Interviewer: How does a binder grip helices where exposed leucines lie among acidic side chains and an arginine? That is the problem posed by this site on the quinol monooxygenase YgiN from Bosea sp. AK1.

The target: MPASLAERRYVVLVLFTVDPDQAEEFNELMTRSVDLVRSGPGNHCYDFNRDPADPNRFMLYEIFDDEAAWEVHHARPEIAELLRLIKPMQIGKPQRSVWSAPAAL

The starting nanobody: QVQLVESGGGLVQAGDSLRLSCAASGRTVLIIYGGWFRQAPGKERERVASIRSFGSRTDYADSVKGRFTISRDNAKRTLYLQMNTLKPEDTAVYYCAAVDILKNTYWGQGTQVTVSS

In silico complex, binder last:
């Protein structure tokens, strides 16, 4: 395993499309969740963003120490319940992709 | 720990208004509901008003509808109760409550509201 891979961060990008009738509630709930996630171990970035051209579209940009840190985050009971609350607000499933980033320079 | 602190209580006359505040401090939790409860001497604690931490859904006890308004400021982690047209029967200790996403309930110590005729 190259040393540079062992030093790289685990990046997750999530795109949401939300029911227009529930977009403001989705925005408020997700915005308030940011500090809860950022207070957790192994999180380097948790930025929740809204598409300026389409108010029903959102983007979540996450950076963790590694995949294991993300898995710990994703298993938190607060996060599990948050995901349950936001699921019916969405149109379809969110689009999730994983990326690799260099550790801080 | 999460701590809730009420303020704004006092002695007023019938017909007056008061505004109660409840400030949250301590550990980061995701609150999903806030509420005000009251307990008069010799009576059980009753719900006065509740509000979701997101959206606009509110609920009121029948005895206060049209007179009391619950509101929130999420950025300040603060819950409010505007009490208008106060009556002697509104005399009670008023408690702030918050419920987090895991259904844990947090209570304040209470603030006395006394309404004289």
């Amino acid at each position: 395993m190259p040393a540079s891979l062992a030093e790289r961060r685990y990046v997750v990008l999530v795109l949401f499309t939300v029911d227009p009738d529930q977009a403001e509630e989705f925005n408020e709930l997700m915005t308030r969740s940011v500090d809860l996630v950022r207070s957790g171990p192994g999180n380097h970035c948790y930025d929740f963003n809204r598409d300026p051209a389409d108010p029903n579209r959102f983007m979540l940009y996450e950076i963790f120490d590694d995949e294991a840190a993300w898995e710990v985050h994703h298993a938190r009971p607060e996060i599990a319940e948050l995901l349950r609350l936001i699921k019916p607000m969405q149109i379809g499933k969110p689009q999730r992709s994983v990326w690799s980033a260099p550790a801080a320079l | 720990q999460v701590q809730l602190v009420e303020s704004g209580g006092g002695l007023v006359q019938a017909g007056d208004s008061l505004r109660l505040s409840c400030a949250a401090s301590g550990r980061t939790v995701l609150i999903i509901y806030g509420g005000w409860f009251r307990q008069a001497p010799g009576k059980e604690r009753e719900r006065v008003a509740s509000i979701r931490s997101f959206g606009s859904r509110t609920d009121y006890a029948d005895s206060v509808k049209g007179r009391f308004t619950i509101s929130r400021d999420n950025a300040k982690r603060t819950l409010y109760l505007q009490m208008n047209t106060l009556k002697p029967e509104d005399t009670a200790v008023y408690y702030c409550a918050a419920v987090d996403i895991l259904k844990n309930t947090y209570w304040g110590q209470g603030t006395q509201v006394t309404v004289s005729s």

Designer: It has to cover the greasy patches while accommodating the charges. All structures and binding effects here are computed predictions, not laboratory findings. Numbering is sequential along each chain, without an antibody scheme.

In CDR1, binder Thr28 and Leu30 meet the target stretch from Arg32 to Leu36. In CDR2, Phe54 covers target Glu25, Glu28 and Leu29, while framework Arg72 pairs with that Glu28. CDR3 reaches another helix through Ile101 and Leu102.

Interviewer: Consider p.Thr28Ala with p.Phe54Glu, where the threonine rests on target Asp35 and Leu36, and the phenylalanine on Glu25, Glu28 and Leu29. Does this step raise, lower or preserve predicted binding?

Designer: It lowers predicted binding, and no reliable pose emerges. Putting a carboxylate beside the target's glutamates plausibly causes repulsion, though the alanine may contribute. The start remains the baseline.

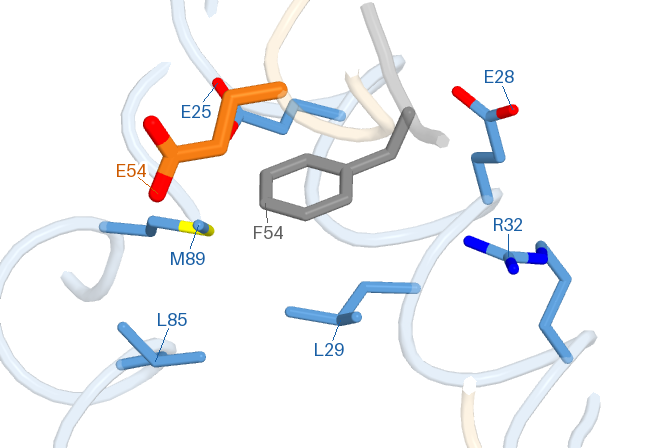
p.Phe54Glu near target Glu25, Glu28 and Leu29, with the old side chain gray, the new one orange and target residues blue. Here and below, any dashes link polar atoms that lie close in one sampled model; a bond that most other predictions lack is treated as absent in the text.

Interviewer: Would p.Thr28Gly, p.Gly34Val and p.Phe54Pro be a step backward? They alter those same contact positions, plus a CDR1 glycine with no steady target contact.

Designer: No, a predicted step forward, and all three enter the baseline. Gly28's backbone hydrogen-bonds to target Asp35, Pro54 nestles against Glu25, Leu85 and Met89, and Val34 stays off the interface. Binder Arg27 now meets Asp35, Ser53 hydrogen-bonds to Arg32, and Gly55's backbone bond shifts from Glu28 to Glu25. Smaller residues may let the loops settle closer, but no mutation can take sole credit.

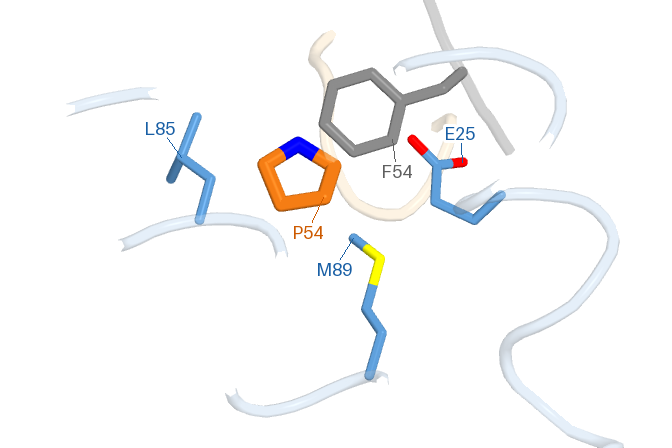
p.Phe54Pro near target Glu25, Leu85 and Met89, with the old binder laid onto the new pose.

Interviewer: Is a variant with p.Gly28Asp, p.Pro54Phe and p.Ser56Gly predicted to bind less well than the baseline? Besides the glycine and proline contacts just described, Ser56 hydrogen-bonds to target Glu25 through backbone and side chain.

Designer: Yes, far less well in the prediction, with no trustworthy placement. The new aspartate may repel target Asp35, and glycine has no hydroxyl to offer Glu25.

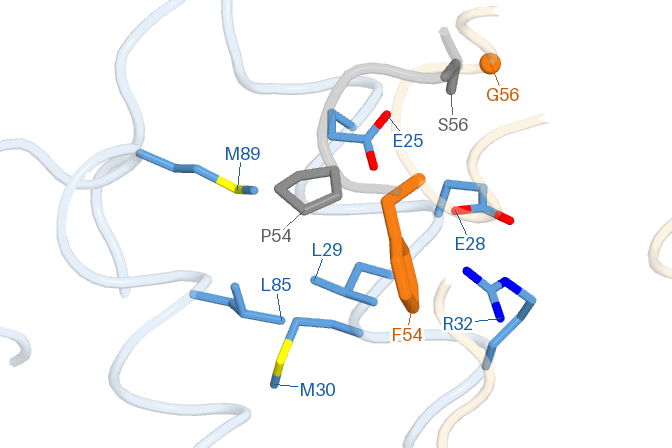
p.Pro54Phe and p.Ser56Gly near target Glu25, Glu28 and Leu29, with the variant laid onto the earlier design's pose.

Interviewer: Consider p.Arg27Tyr, p.Ile31Gln, p.Ser56Asn and p.Leu102Val. The old residues supply, respectively, a salt bridge to target Asp35, a backbone bond to Arg32, hydrogen bonds to Glu25, and contact with Pro77 and Glu78. What happens to modelled binding?

Designer: It is predicted to fall steeply, leaving the pose uncertain. Tyrosine cannot keep the salt bridge and valine has less reach than leucine, but the culprit isn't isolated.

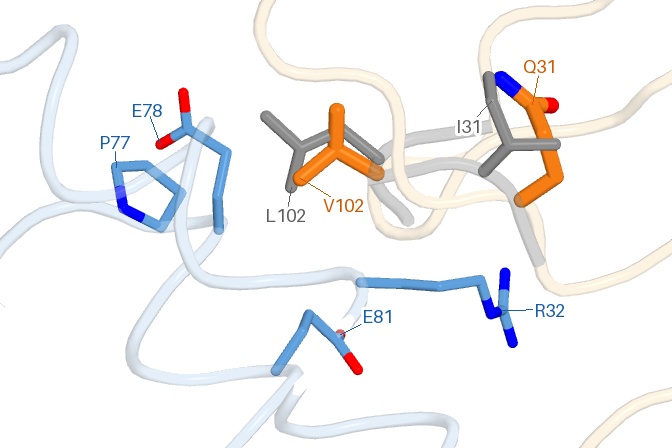
p.Leu102Val and p.Ile31Gln with target Arg32, Pro77 and Glu78.

Interviewer: Would p.Gly55Ser with p.Arg57Lys set the binder back? In CDR2, the glycine's backbone bonds to target Glu25, while the arginine has no lasting contact.

Designer: No, the prediction is more like standing still, so the baseline stays. Ser55 only grazes Glu25, and Lys57 remains unengaged. Binder Ser56 loses its backbone bond to Glu25, and Pro54 leaves target Leu85, suggesting those contacts are dispensable.

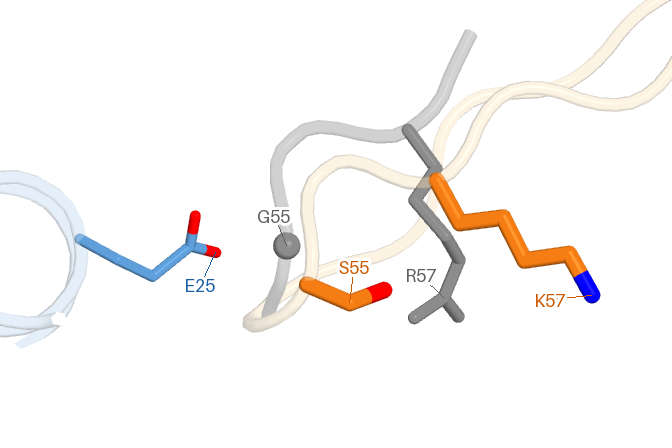
p.Gly55Ser and p.Arg57Lys with target Glu25.

Interviewer: Take that pair again, adding p.Ser53Ile and p.Asp100Glu. Ser53 hydrogen-bonds to target Arg32, and Asp100 in CDR3 holds no steady contact. Is this variant expected to bind less well?

Designer: No, it is predicted to bind better, and all four are carried forward. Ile53 lies against Arg32, whose long hydrocarbon stem can suit a nonpolar partner. Pro54 trades target Leu85 and Met89 for Glu28 and Leu29, and binder Ile31 loses its backbone bond. Ser55 just brushes Glu25, while Lys57 and Glu100 stay clear. Since the pair alone is neutral, I suspect the isoleucine, though Glu100 could act indirectly.

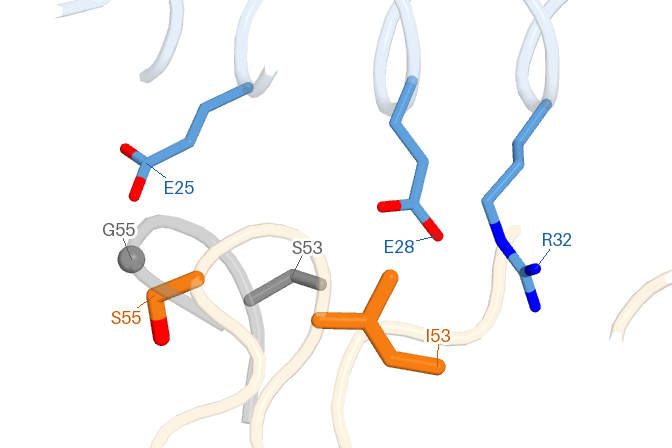
p.Ser53Ile and p.Gly55Ser with target Glu25, Glu28 and Arg32.

Interviewer: Consider p.Ile32Leu and p.Tyr33Thr, at CDR1 positions with no consistent target contact. Does computed binding rise, fall or hold?

Designer: It rises in the model, and both join the baseline. Binder Leu32 lightly touches target Leu29 and Leu85, while Thr33 stays out of contact. So faint a touch doesn't really explain the gain.

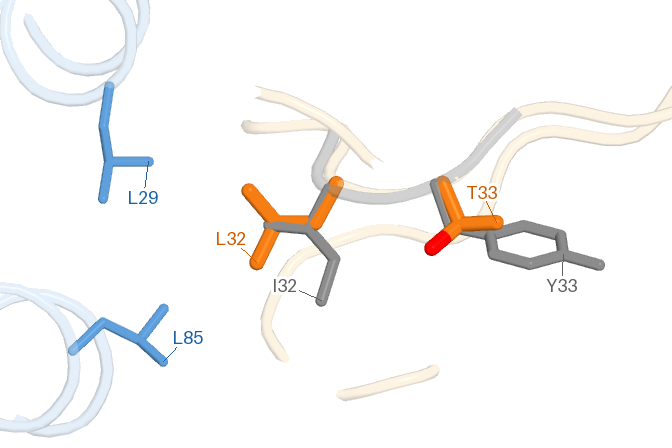
p.Ile32Leu and p.Tyr33Thr with target Leu29 and Leu85.

Interviewer: Would p.Gly28Leu, p.Ile53Val, p.Ser55Tyr and p.Ile101Met be a step backward? Gly28 bonds to target Asp35, Ile53 leans on Arg32, Ser55 skims Glu25, and Ile101 sits among Glu78, Glu81, Leu82 and Leu85.

Designer: Yes, predicted binding worsens greatly, with no dependable pose, so the baseline holds. Leucine and tyrosine may crowd the loops, and flexible methionine may fit less snugly than isoleucine.

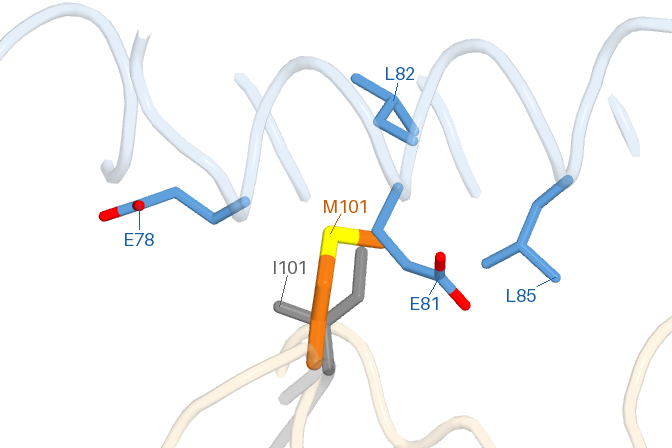
p.Ile101Met with target Glu78, Glu81, Leu82 and Leu85.

Interviewer: Does combining p.Arg27Ser, p.Gly28Pro, p.Ile101Val and p.Leu102Ile weaken predicted binding? The first two positions hold target Asp35, and the others cover the helix from Pro77 to Leu85.

Designer: Yes, by a wide predicted margin. Ser27 loses Asp35, and Pro28 touches Asp35 and Ser39 without the backbone bond. Ile102 keeps Pro77 and Glu78, but Val101 retains only Glu78 and Glu81. Binder Leu30 slips from target Ser33 and Leu36 toward Leu82, and Leu32 settles on Leu85. That apparently cannot repay the lost salt bridge and the shorter reach at 101.

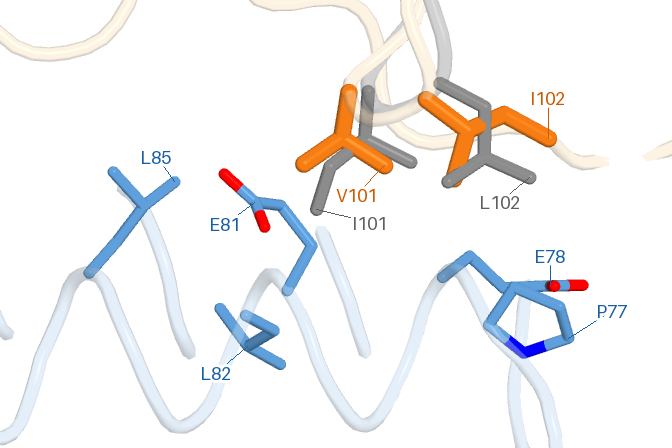
p.Ile101Val and p.Leu102Ile with target Pro77, Glu78, Glu81, Leu82 and Leu85.

Interviewer: Consider p.Gly28Glu, p.Ile53Gln, p.Pro54His and p.Ser55Arg. The old residues meet target Asp35, Arg32, the Glu25 and Glu28 pair, and the edge of Glu25, respectively. Which way does modelled binding go?

Designer: Sharply down, by prediction. Gln53 hydrogen-bonds to Arg32, His54 contacts Glu25 and Leu29, and Arg55 forms a salt bridge with Glu25. But the binder's new glutamate sits against the like-charged Asp35, Arg27 loses its hold there, and Leu30 leaves target Leu36. The disruption of CDR1 probably outweighs the new polar contacts.

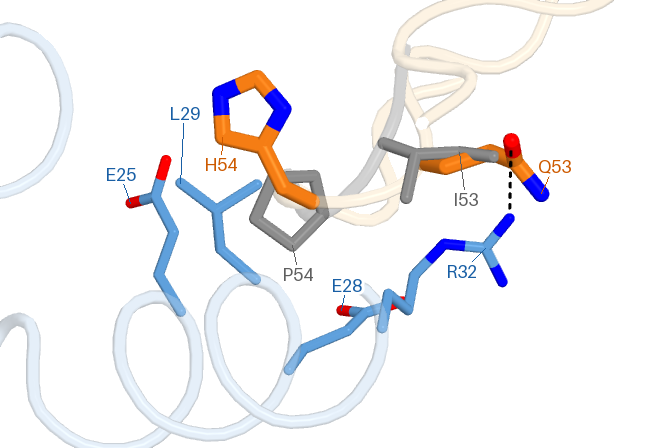
p.Pro54His and p.Ile53Gln with target Glu25, Glu28, Leu29 and Arg32.

Interviewer: Would p.Pro54Phe with p.Val99Gly cost ground? The proline rests on target Glu25 and Glu28, while the CDR3 valine has no regular partner on the target.

Designer: Yes, a great deal of predicted binding. Phe54 touches the same glutamates and Gly99 stays out of contact, yet binder Arg72 loses its salt bridge to target Glu28, and Leu30 loses Leu29. The larger ring may displace the binder, or glycine may loosen CDR3.

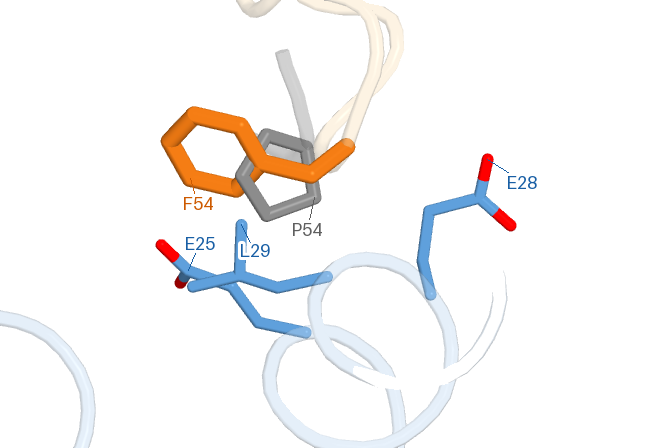
p.Pro54Phe with target Glu25, Glu28 and Leu29.

Interviewer: Is the p.Gly28Ser and p.Leu102Phe variant predicted to bind less well? The glycine bonds to target Asp35, and the leucine covers Pro77 and Glu78.

Designer: Yes, much less well in the model, which cannot place it convincingly. Even serine might disturb a backbone shape that glycine allows, or the aromatic ring may be too bulky.

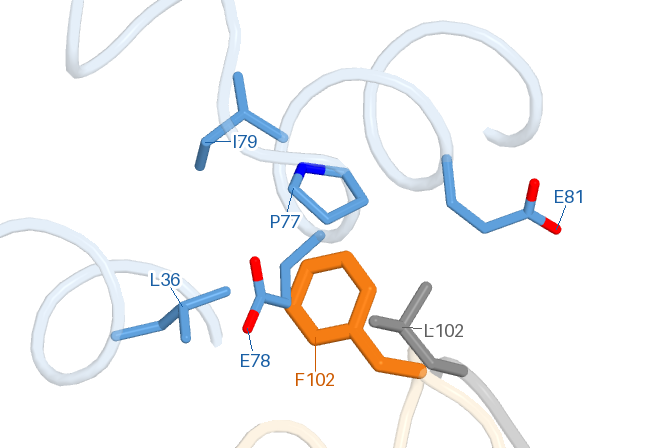
p.Leu102Phe near target Pro77, Glu78 and Glu81, with the variant laid onto the earlier design's pose.

Interviewer: Consider p.Leu30Trp, p.Pro54Leu and p.Leu102Asp. Leu30 nests among target Leu29, Arg32, Ser33 and Leu36, Pro54 meets Glu25 and Glu28, and Leu102 meets Pro77 and Glu78. Is computed binding raised, lowered or preserved?

Designer: Heavily lowered, the prediction says, with no settled pose. Tryptophan could overfill the space at 30, and aspartate would bring negative charge toward target Glu78.

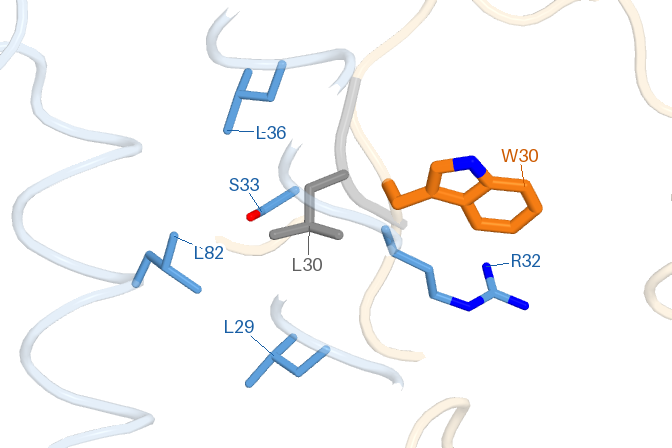
p.Leu30Trp near target Leu29, Arg32, Ser33 and Leu36, with the variant laid onto the earlier design's pose.

Interviewer: Would p.Arg27Pro, p.Ser55Ile, p.Ile101Trp and p.Leu102Trp be a step backward? They replace the salt bridge to target Asp35, the light touch on Glu25, and both CDR3 contacts along Pro77 to Leu85.

Designer: Yes, a long one in predicted binding, and the pose is unresolved. Proline removes the charge, and adjacent tryptophans probably demand more room than that helix offers.

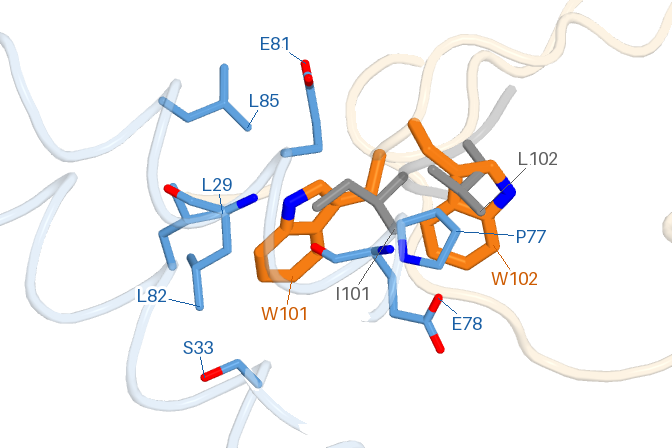
p.Ile101Trp and p.Leu102Trp with target Pro77, Glu78, Glu81, Leu82 and Leu85.

Interviewer: Is a variant with p.Gly28Ser, p.Ile31Leu, p.Ser55Thr and p.Ile101Met expected to bind less well? Gly28 holds target Asp35, Ile31 and Ser55 graze Arg32 and Glu25, and Ile101 spans Glu78 to Leu85.

Designer: Yes, far less well by prediction, without a credible pose. These are mild substitutions, but serine at 28 and methionine at 101 each recur from earlier losing variants, making them suspects.

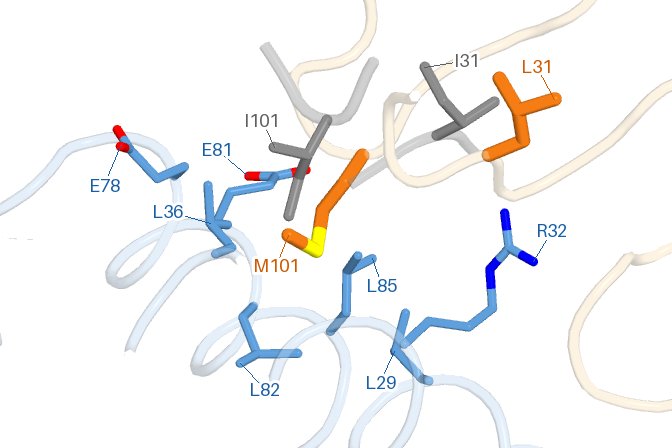
p.Ile101Met and p.Ile31Leu with target Arg32, Glu78, Glu81, Leu82 and Leu85.

Interviewer: Consider p.Arg27Asn, p.Val29Tyr and p.Ile101Leu. The arginine pairs with target Asp35, the valine brushes it, and the isoleucine contacts Glu78, Glu81, Leu82 and Leu85. What becomes of modelled binding?

Designer: Predicted binding drops severely, and no clear pose is found. Asparagine lacks the charge, tyrosine adds bulk nearby, and leucine branches differently from isoleucine. Any of these might be responsible.

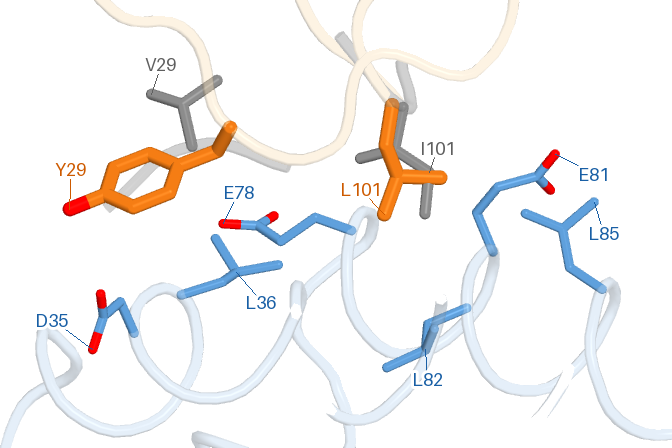
p.Ile101Leu and p.Val29Tyr with target Asp35, Glu78, Leu82 and Leu85.

Interviewer: Would p.Gly28Asn, p.Ile31Leu, p.Ile53Ser and p.Pro54Phe move the binder backward? Gly28 bonds to target Asp35, Ile31 skims Arg32, Ile53 lies along it, and Pro54 meets Glu25 and Glu28.

Designer: Yes, predicted binding is far worse, and the placement is doubtful. Restoring the starting residues at 53 and 54 while replacing the glycine may undo the fit of both loops.

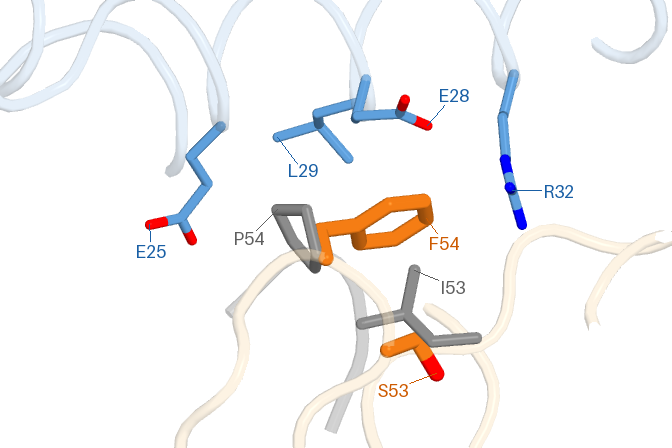
p.Pro54Phe and p.Ile53Ser with target Glu25, Glu28, Leu29 and Arg32.

Interviewer: Which design comes out best overall?

Designer: The baseline carrying p.Thr28Gly, p.Ile32Leu, p.Tyr33Thr, p.Gly34Val, p.Ser53Ile, p.Phe54Pro, p.Gly55Ser, p.Arg57Lys and p.Asp100Glu. It is predicted to bind far better than the start, though confidence in its interface is only moderate.

Its sequence: QVQLVESGGGLVQAGDSLRLSCAASGRGVLILTVGWFRQAPGKERERVASIRIPSSKTDYADSVKGRFTISRDNAKRTLYLQMNTLKPEDTAVYYCAAVEILKNTYWGQGTQVTVSS

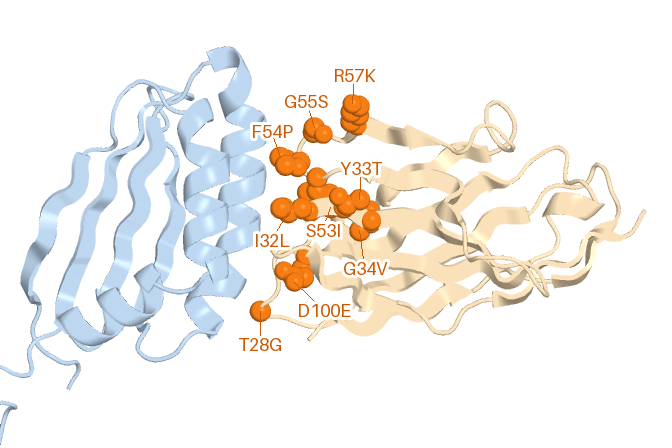
The whole final complex, target pale blue and binder pale orange, with side chains that differ from the start as orange spheres.

Interviewer: So what does this target want from a binder?

Designer: The predictions favor a positive charge at binder position 27 and glycine at 28, both engaging target Asp35. They favor compact nonpolar side chains along the helices: Leu30 between target Leu29 and Leu36, Ile53 on Arg32, Pro54 against Glu25 and Glu28, Ile101 reaching Leu82 and Leu85, and Leu102 over Pro77 and Glu78. From the framework, Arg72 pairs with target Glu28, despite lying near the like-charged Arg32, to which Asn74 hydrogen-bonds.

They disfavor acids at 28, 54 or 102, which face the target's own acids, aromatic bulk at 30, 54, 101 or 102, and loss of Arg27. Even conservative swaps at 101 appear only in losing variants. Because every step combines mutations, these preferences remain inferences.